The target was the transcription regulator PadR N-terminal domain-containing protein from Actinomycetes.

Target sequence: MRPAILALLVERPMHGYEMIQELDARTNGIWRPSPGSVYPTLQLLEDEGLIEVTAEGGRKSYQLTADGRPEAETAAQNPPWAQFGEDTMSQVQDFRDAAVGIMGALKQVGFSGTPEQRQKALEVLNETKRKLYAILADSE

Starting antibody Fv, with heavy (HC) and light (LC) chains each numbered sequentially: VH: QVQLQESGPGLVKPSQTLSLTCSFSGFSLTEPLLRVGWIRQPSGKGLEWLAYIDNNDYKDYNPSLKSRLTISKDTSKNQVSLKITSVTAADTAVYFCARLDHDYIDYWGQGTLVTVSS VL: DIQMTQSTSSLSASVGDRVTITCRASQRIGQYLAWYQQKPGKAVKLLIYYAKSLQSGVPSRFSGSGSGTDYTLTISSLQQEDFATYFCQQSFGDPLTFGQGTKLEIK

Here is the predicted structure of the unmutated complex.
Amino acid sequence: MRPAILALLVERPMHGYEMIQELDARTNGIWRPSPGSVYPTLQLLEDEGLIEVTAEGGRKSYQLTADGRPEAETAAQNPPWAQFGEDTMSQVQDFRDAAVGIMGALKQVGFSGTPEQRQKALEVLNETKRKLYAILADSE
Amino acid sequence: QVQLQESGPGLVKPSQTLSLTCSFSGFSLTEPLLRVGWIRQPSGKGLEWLAYIDNNDYKDYNPSLKSRLTISKDTSKNQVSLKITSVTAADTAVYFCARLDHDYIDYWGQGTLVTVSS
Amino acid sequence: DIQMTQSTSSLSASVGDRVTITCRASQRIGQYLAWYQQKPGKAVKLLIYYAKSLQSGVPSRFSGSGSGTDYTLTISSLQQEDFATYFCQQSFGDPLTFGQGTKLEIK
């Protein structure tokens, strides 16, 4: 958490909830911290004199102090969120590629299949649908 | 002039789903760091936070109730909705819609009473 | 969960009195504390945010103080319209939690 907050603040001042939104976006939802994990870390960094609150109409926005900048710039060279974004994008692409492949096979059966082949494909589709819903029911 | 107005069924039978809608004006849930959410208060008791939703459709739920809650928004209608499944008498409360601006609730609705009764 | 305790559930005072309402958190909350006023049949009203900052439109007789785990709402000269229930709320930890409330009654 500490390196992530410092690395974000190299870029610009941010509010604690804004940092949550940035980490969620940069990791495609893999790393979605809560206020209860972010705000205590902000308090610790402030106590250490590495970050400070900026004046913004009664809202707590944070920026780096001079003392915090060296550690923050080090963290920014290898941001903690960088590895999560690539893995998530690969998984989404694999899922999408599989779905496109299924659609391609269905188009071939629809255009070039015999009536018997189309009926068998319908049965496979119905069973696949049932199995996918069964997976969702077990994930609770 | 920010305003929030709750709409609810008044009476719900046990085991059914409670549905609430908040209609708001004077702001849009497209602004960053704003959240709209729900807080409830049983008669003569304290306030309990339920859920909120932000401009990016990020949803945060009270962990003790998360399995029963669904929050959603319709940004074009300035509405936020909450569903609570499998209600019991313990869900009888006044339900408030609230706007969270950064870290604190700056506007509340007047509340709507929901009674769960056989 | 961070427990917010308002040790006094009901408080009686006269118009013109100085009133203090206390709130204790089960851990440090870094000034992430708000005070709300609730009257029957009316929308809840924000009074104080970040422990000490007065919300726009709130009379200056209201003030907040405290740090760490101990926080106080003060009404310097109680008015007839100030009898209500007062809640503290923390936004430092998950989930958001409220004090039980202090009902202020006018003698």
């Amino acid at each position: 958490m500490r390196p992530a907050i410092l690395a974000l603040l190299v870029e610009r001042p941010m509010h604690g909830y804004e940092m949550i939104q940035e980490l969620d976006a940069r990791t495609n939802g893999i790393w979605r911290p809560s206020p209860g994990s972010v705000y205590p870390t902000l308090q610790l960094l402030e106590d250490e004199g590495l970050i400070e609150v900026t004046a913004e109409g009664g809202r707590k926005s944070y920026q780096l102090t001079a003392d915090g900048r060296p550690e923050a710039e080090t963290a920014a060279q290898n941001p903690p969120w960088a590895q999560f974004g690539e893995d998530t994008m690969s998984q989404v692409q694999d899922f999408r590629d599989a779905a496109v492949g299924i659609m391609g096979a269905l188009k071939q059966v629809g255009f070039s299949g015999t009536p018997e082949q189309r009926q068998k494909a319908l049965e496979v589709l119905n069973e696949t649908k049932r199995k996918l819903y069964a997976i969702l029911a077990d994930s609770e | 002039q920010v305003q929030l107005q709750e709409s609810g069924p008044g009476l719900v039978k046990p085991s059914q789903t409670l549905s609430l809608t908040c209609s708001f004006s004077g702001f849009s849930l497209t602004e960053p760091l704003l959240r709209v959410g729900w807080i409830r208060q049983p008669s003569g008791k304290g306030l309990e936070w339920l859920a909120y939703i932000d401009n990016n459709d990020y949803k945060d739920y009270n962990p003790s109730l998360k399995s029963r809650l669904t929050i959603s928004k319709d940004t074009s209608k300035n509405q936020v909705s909450l569903k609570i499944t499998s209600v019991t008498a313990a869900d009888t409360a006044v339900y408030f819609c609230a706007r969270l601006d950064h870290d604190y609730i700056d506007y509340w609705g007047q509340g709507t009473l929901v009674t769960v009764s056989s | 969960d961070i427990q917010m305790t308002q040790s006094t559930s009901s408080l009686s005072a006269s118009v013109g009195d100085r009133v203090t309402i206390t709130c204790r958190a089960s851990q440090r909350i870094g000034q992430y504390l708000a005070w709300y006023q609730q009257k029957p049949g009316k929308a809840v009203k924000l009074l104080i945010y970040y422990a000490k900052s007065l919300q726009s439109g709130v009379p200056s007789r209201f003030s907040g103080s405290g740090s760490g785990t101990d926080y106080t709402l003060t009404i310097s000269s109680l008015q007839q319209e100030d009898f209500a229930t007062y809640f503290c709320q923390q936004s430092f930890g998950d989930p958001l939690t409220f004090g039980q409330g202090t009902k202020l009654e006018i003698k």

Every structure and binding outcome described here came from computation rather than measurement.

The first trial combined HC Asn56→His with HC Asp103→Leu and was predicted to be highly damaging. In the starting design, which served as the initial template, HC Asn56 in CDR-H2 only grazed the target's Gln21, while HC Asp103 in CDR-H3 hydrogen-bonded to the target's His15 and Tyr39. The variant could not be placed reliably on the target. Leucine cannot form those side-chain bonds, making it the likelier culprit, although the two mutations were not tested separately.

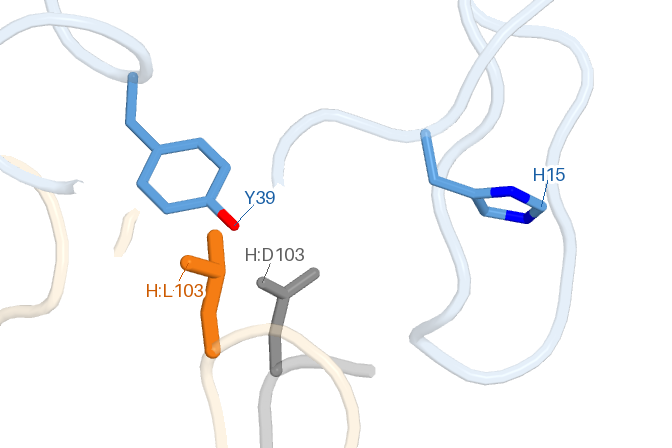
HC Asp103→Leu beside target His15 and Tyr39, with the old side chain in gray, the new one in orange and target residues in blue. Here and below, any dashes link polar atoms that lie close in one sampled model; a bond that most other predictions lack is treated as absent in the text.

HC Tyr52→Arg, in CDR-H2, was strongly disfavored by the calculation. The tyrosine had made only glancing contact with the target's Tyr17 and Pro35, yet with arginine no dependable binding arrangement emerged. Such light contacts do not explain so large an effect; the ring may have helped shape the antibody's own binding surface.

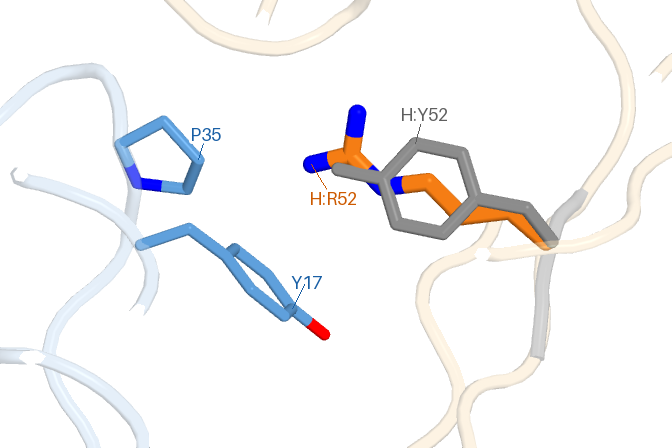
HC Tyr52→Arg near target Tyr17 and Pro35, with the variant overlaid on the template's pose.

HC Arg35→Trp, in CDR-H1, gave a much poorer predicted binder. Arginine had rested against the target's Tyr17, whereas the tryptophan variant had no well-defined position on the target. A rigid double ring may fit badly where a slender, flexible side chain can lie along the tyrosine.

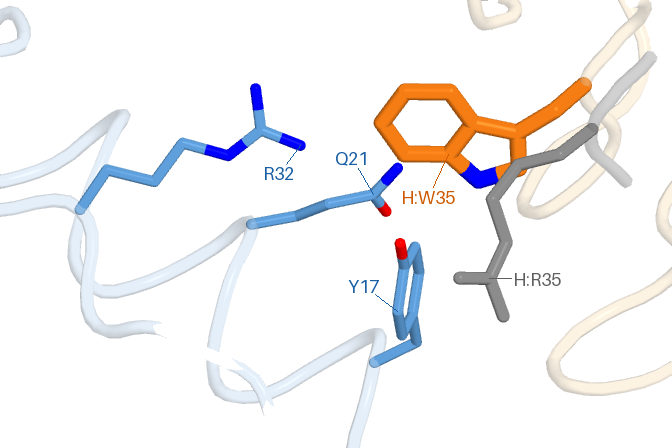
HC Arg35→Trp with target Tyr17, Gln21 and Arg32.

The next trial paired HC His102→Glu with LC Pro95→Val and was predicted to be advantageous, so both mutations entered the template. In CDR-H3, glutamate kept the histidine's packing against the target's His15 and Arg59 and added a hydrogen bond to the backbone of target Lys60. An acid plausibly suits that basic stretch. There were losses too: LC Gly30 gave up its backbone bond to target Lys60, and LC Tyr50 no longer lay against target Gly58 and Arg59. LC position 95, in CDR-L3, made no consistent target contact as either residue, so any contribution from valine was probably indirect.

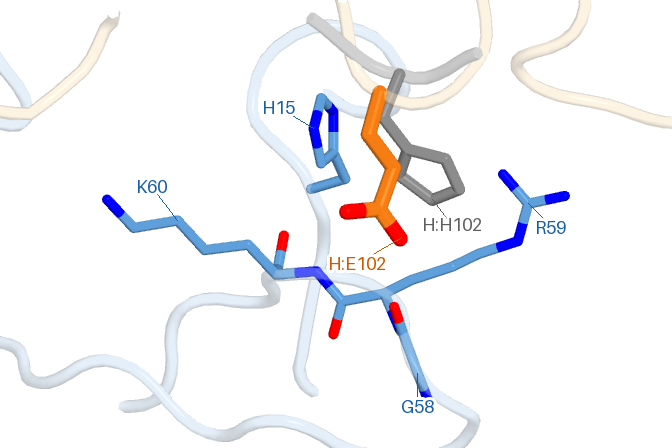
HC His102→Glu among target His15, Gly58, Arg59 and Lys60.

With HC Asn56→Lys and HC Glu102→His, the antibody was predicted to bind more tightly. Lysine settled against the target's Gln21, which the shorter asparagine had scarcely reached. The restored histidine still lay against target His15 and Arg59, and it exchanged glutamate's bond to the Lys60 backbone for one to Arg59. LC Gly30 recovered its bond to target Lys60, while LC Tyr50 packed against target Arg59 and bonded to the Lys60 backbone.

This variant became the template, now differing from the start by HC Lys56 and LC Val95. Because the swap at HC position 102 accompanied an improvement in both directions, each time with a partner mutation, neither histidine nor glutamate was shown to be superior.

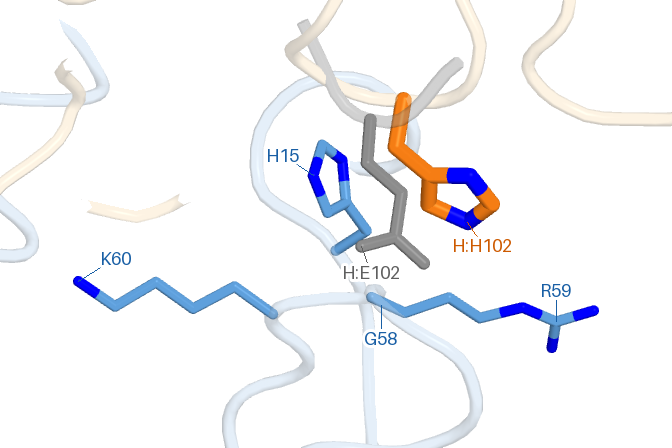
HC Glu102→His among target His15, Gly58, Arg59 and Lys60.

HC Arg35→Ser was predicted to be deleterious. Serine, presumably too short to reach, lost the arginine's steady contact with the target's Tyr17. A new hydrogen bond appeared between HC Tyr104 and the backbone of target Gly58, but it evidently did not make up the difference.

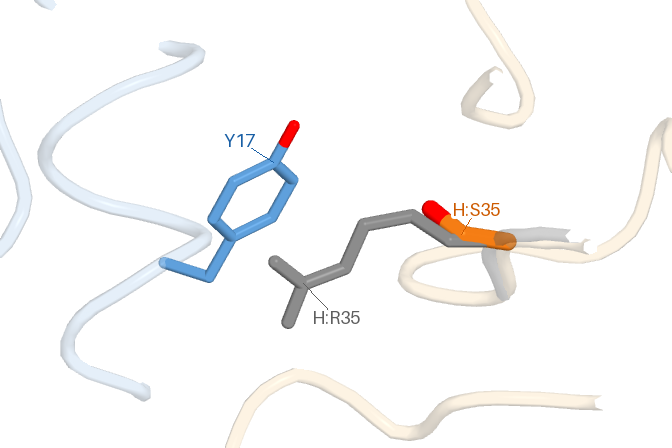
HC Arg35→Ser next to target Tyr17.

HC Tyr104→Asn, in CDR-H3, was favored by the calculation and was carried into the template. Tyrosine had only brushed the target's Gly58, and asparagine made no lasting target contact, so the contacts do not explain the gain. One possibility is that removing a bulky ring let the neighboring loop residues sit more comfortably.

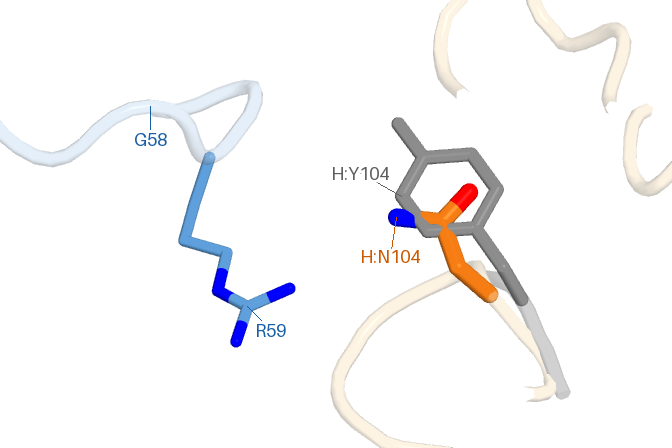
HC Tyr104→Asn near target Gly58 and Arg59.

Combining HC Asp103→Arg with LC Gly30→Trp was predicted to be severely deleterious. The aspartate had both packed against and hydrogen-bonded to the target's His15 and Tyr39, and the glycine, in CDR-L1, had bonded to target Lys60 through its backbone. The variant yielded no trustworthy complex. Either mutation could have been responsible, since one reversed a charge at a polar contact and the other put the largest side chain where there had been none.

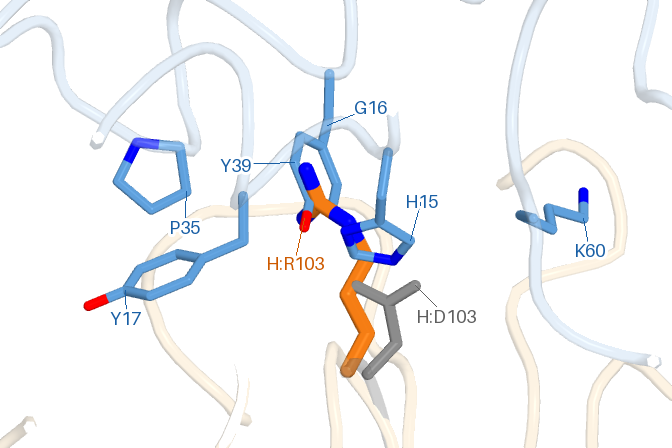
HC Asp103→Arg overlaid on the template's pose, with target residues including His15, Tyr17, Tyr39 and Lys60.

HC Tyr58→Trp together with LC Asp94→Leu made a far poorer predicted binder. In CDR-H2, tryptophan leaned on the target's Arg32 just as tyrosine had. In CDR-L3, leucine touched target Pro35 but forfeited the aspartate's hydrogen bonds to target Ser34 and the Gly36 backbone. Some HC packing around target His15 and Tyr17 also disappeared, although HC His102 gained a bond to target Arg59. The lost polar bonds seem the likelier cause, as a small acid is well suited to a loop offering hydroxyl and amide groups, but the tryptophan cannot be cleared.

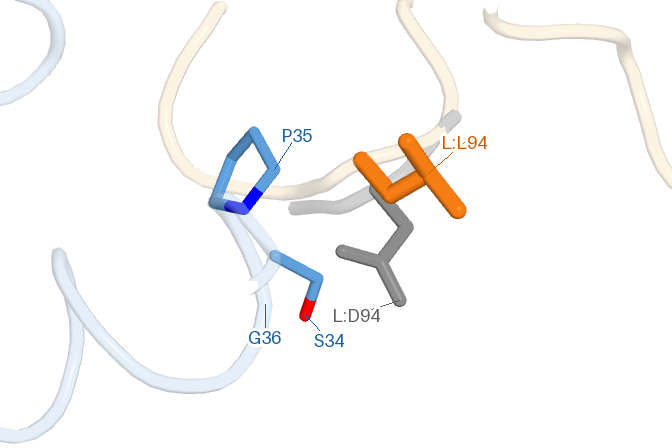
LC Asp94→Leu beside target Ser34, Pro35 and Gly36.

The calculation strongly disfavored HC Arg35→Asp. Aspartate kept contact with the target's Tyr17 and even hydrogen-bonded to it, but HC Asp54 lost both its bond and its packing to that same tyrosine. HC Leu33 shifted from target His15 to Gln21, and LC Tyr50 picked up a bond to His15. Two acids may have competed for one tyrosine and repelled each other, suggesting that a new hydrogen bond can cost more than it brings.

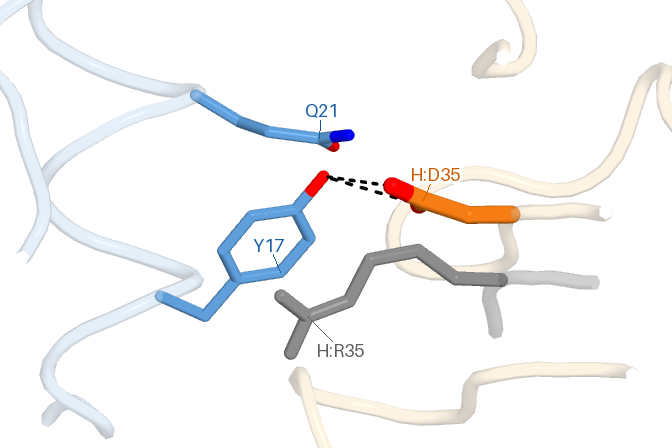
HC Arg35→Asp with target Tyr17 and Gln21.

The LC Tyr32→Asp variant, altered in CDR-L1, was predicted to bind more weakly. Tyrosine had packed against the target's Tyr39 and Lys60 while hydrogen-bonding to its Tyr62. Aspartate replaced all of this with a salt bridge to Lys60. HC Asp103 also lost its packing against target Tyr39, and LC Gly30 lost its bond to target Lys60. The charge pair apparently could not stand in for the ring, even with new contacts from HC Asn104 and LC Tyr50.

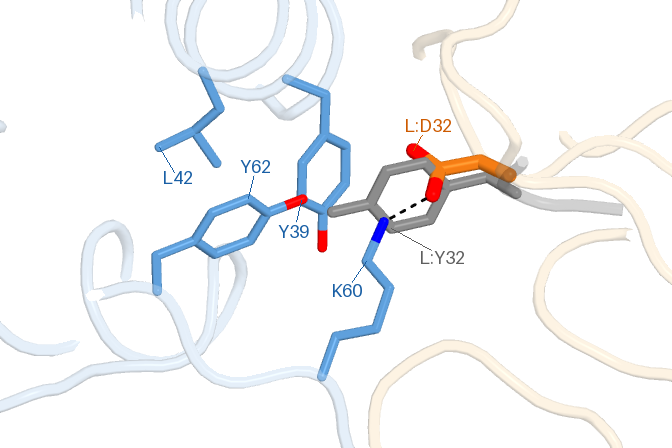
LC Tyr32→Asp among target Tyr39, Leu42, Lys60 and Tyr62.

HC Arg35→Ser, now tried on the template carrying HC Asn104, was predicted to be very damaging. Serine only skimmed the target's Tyr17, and both HC Leu33 and HC Asp54 stopped packing against that ring. As with aspartate at this position, HC Leu33 moved from target His15 to Gln21. The arginine therefore seemed to help organize its neighbors around the tyrosine as well as contacting it.

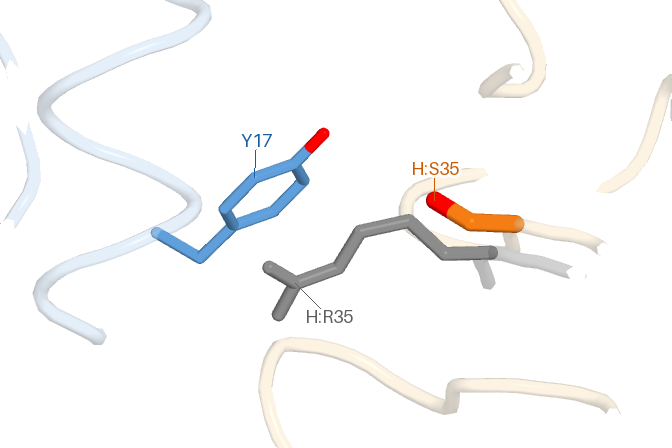
HC Arg35→Ser beside target Tyr17.

LC Arg28→His with LC Gly30→Leu, both in CDR-L1, was heavily disfavored by the calculation. Histidine lost the arginine's salt bridge to the target's Asp47 and found no stable partner, as might be expected of a shorter, mostly neutral side chain. Leucine reached target Pro40, but the glycine's backbone bond to target Lys60 was gone. LC Tyr32 also lost its hold on target Lys60 and Tyr62, suggesting that the disturbance spread along the loop.

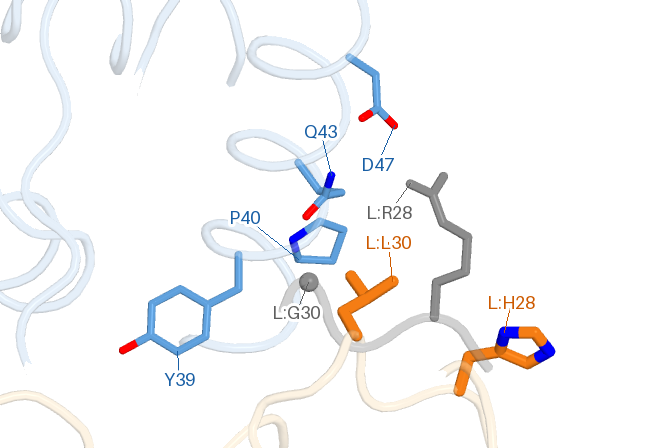
LC Gly30→Leu and LC Arg28→His with target Tyr39, Pro40, Gln43 and Asp47.

LC Tyr32→Trp produced a poorer predicted binder. Tryptophan stayed against the target's Tyr39 and reached its Gln43, but surrendered the packing against Lys60 and the hydrogen bond to Tyr62. The LC Gly30 bond to target Lys60 and the HC Leu33 contact with target His15 also lapsed. Aromatic character alone appeared insufficient here; tyrosine's size and hydroxyl probably both mattered.

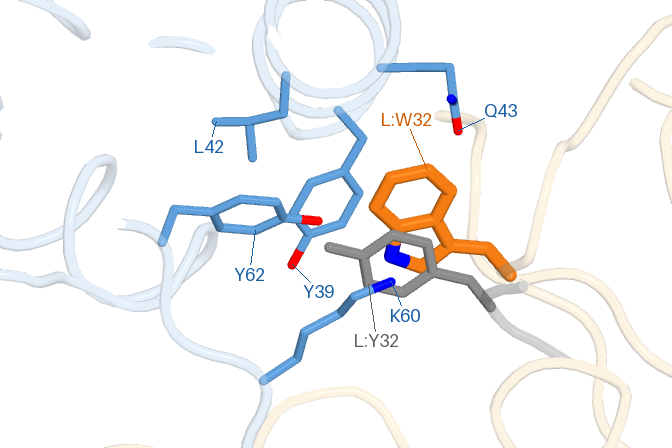
LC Tyr32→Trp among target Tyr39, Leu42, Gln43, Lys60 and Tyr62.

The variant carrying HC Asn55→Phe and LC Tyr32→His was predicted to bind much more weakly. In CDR-H2, phenylalanine reduced a hydrogen bond with the target's Gln21 to a faint touch, although the backbone of HC Pro32 gained a bond to that glutamine. Histidine retained contact with target Tyr39 but not with Lys60 or Tyr62, and HC packing against target His15, Tyr17 and Tyr39 thinned. Each mutation removed a polar contact, so the blame could not be assigned to just one.

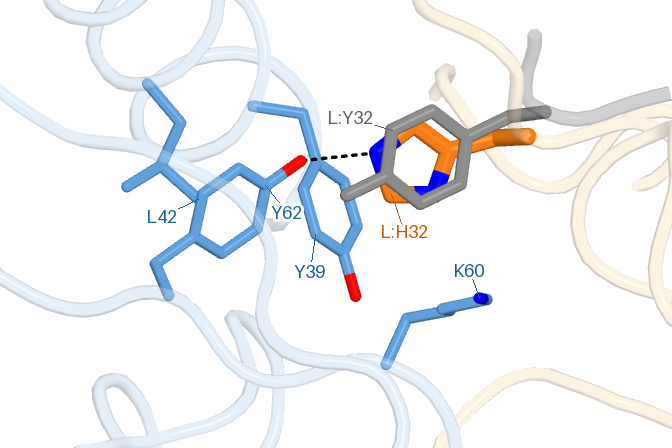
LC Tyr32→His among target Tyr39, Leu42, Lys60 and Tyr62.

HC His102→Gln plus LC Gly30→Leu was predicted to be damaging. Glutamine behaved much as glutamate had, lying against the target's His15 and Arg59 and bonding to its Lys60 backbone. Leucine again traded the glycine's bond to target Lys60 for contact with Pro40. HC Asp103 let go of target His15 and LC Tyr32 came away from target Lys60, losses that new HC contacts around target Gly58 and Arg59 did not appear to offset. Every replacement of LC Gly30 fared badly, though always alongside another mutation.

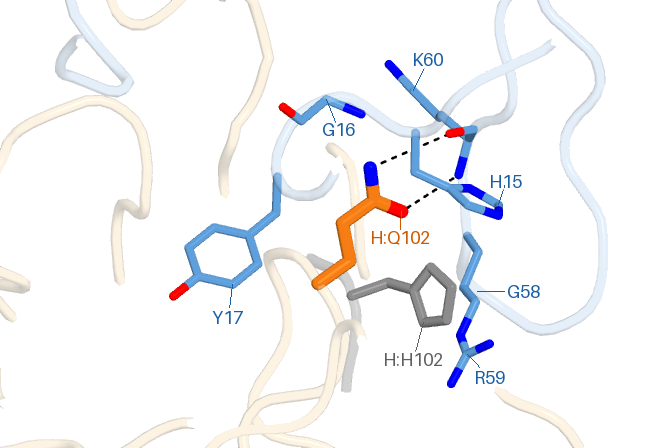
HC His102→Gln with target residues including His15, Gly58, Arg59 and Lys60.

The best design overall was the template carrying HC Asn56→Lys, HC Tyr104→Asn and LC Pro95→Val. It was a far better predicted binder than the start, and its interface was modelled with confidence.

Final sequence: VH: QVQLQESGPGLVKPSQTLSLTCSFSGFSLTEPLLRVGWIRQPSGKGLEWLAYIDNKDYKDYNPSLKSRLTISKDTSKNQVSLKITSVTAADTAVYFCARLDHDNIDYWGQGTLVTVSS VL: DIQMTQSTSSLSASVGDRVTITCRASQRIGQYLAWYQQKPGKAVKLLIYYAKSLQSGVPSRFSGSGSGTDYTLTISSLQQEDFATYFCQQSFGDVLTFGQGTKLEIK

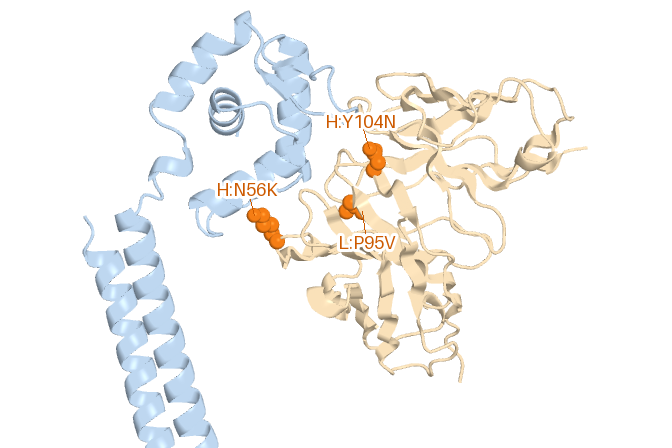
The whole final complex, with the target in pale blue, the binder in pale orange and side chains that differ from the start as orange spheres.

Against this target, the predictions favored a binder that combined snug packing with well-placed polar groups. Around the target's Tyr17, Gln21 and Arg32, that meant hydrophobic HC Leu33, aromatic HC Tyr58, hydrogen bonds from HC Asp54 and HC Asn55, and the long side chain of HC Arg35, which outperformed bulky, small and acidic replacements. HC Lys56 added reach toward target Gln21, and HC Tyr52 was preferred to arginine despite its slight contact. A small acid at HC position 103 linked target His15 and Tyr39, while HC Asp101 and HC His102 engaged target Arg59. HC position 102 kept its packing with other polar residues, and HC position 104 did better as asparagine than as tyrosine.

On the light chain, the clearest predicted preference was for LC Tyr32, which joined target Tyr39, Lys60 and Tyr62 as no tested substitute did. The best design also kept aromatic packing from LC Tyr50 and LC Phe92. Paired mutations suggested retaining a positive LC Arg28 opposite target Asp47, glycine at LC position 30, and an acidic LC Asp94 beside target Ser34 and Gly36. The predictions argued against swapping hydrogen-bonding residues for hydrophobic ones, crowding CDR-L1, or gaining one new contact at the expense of those around it.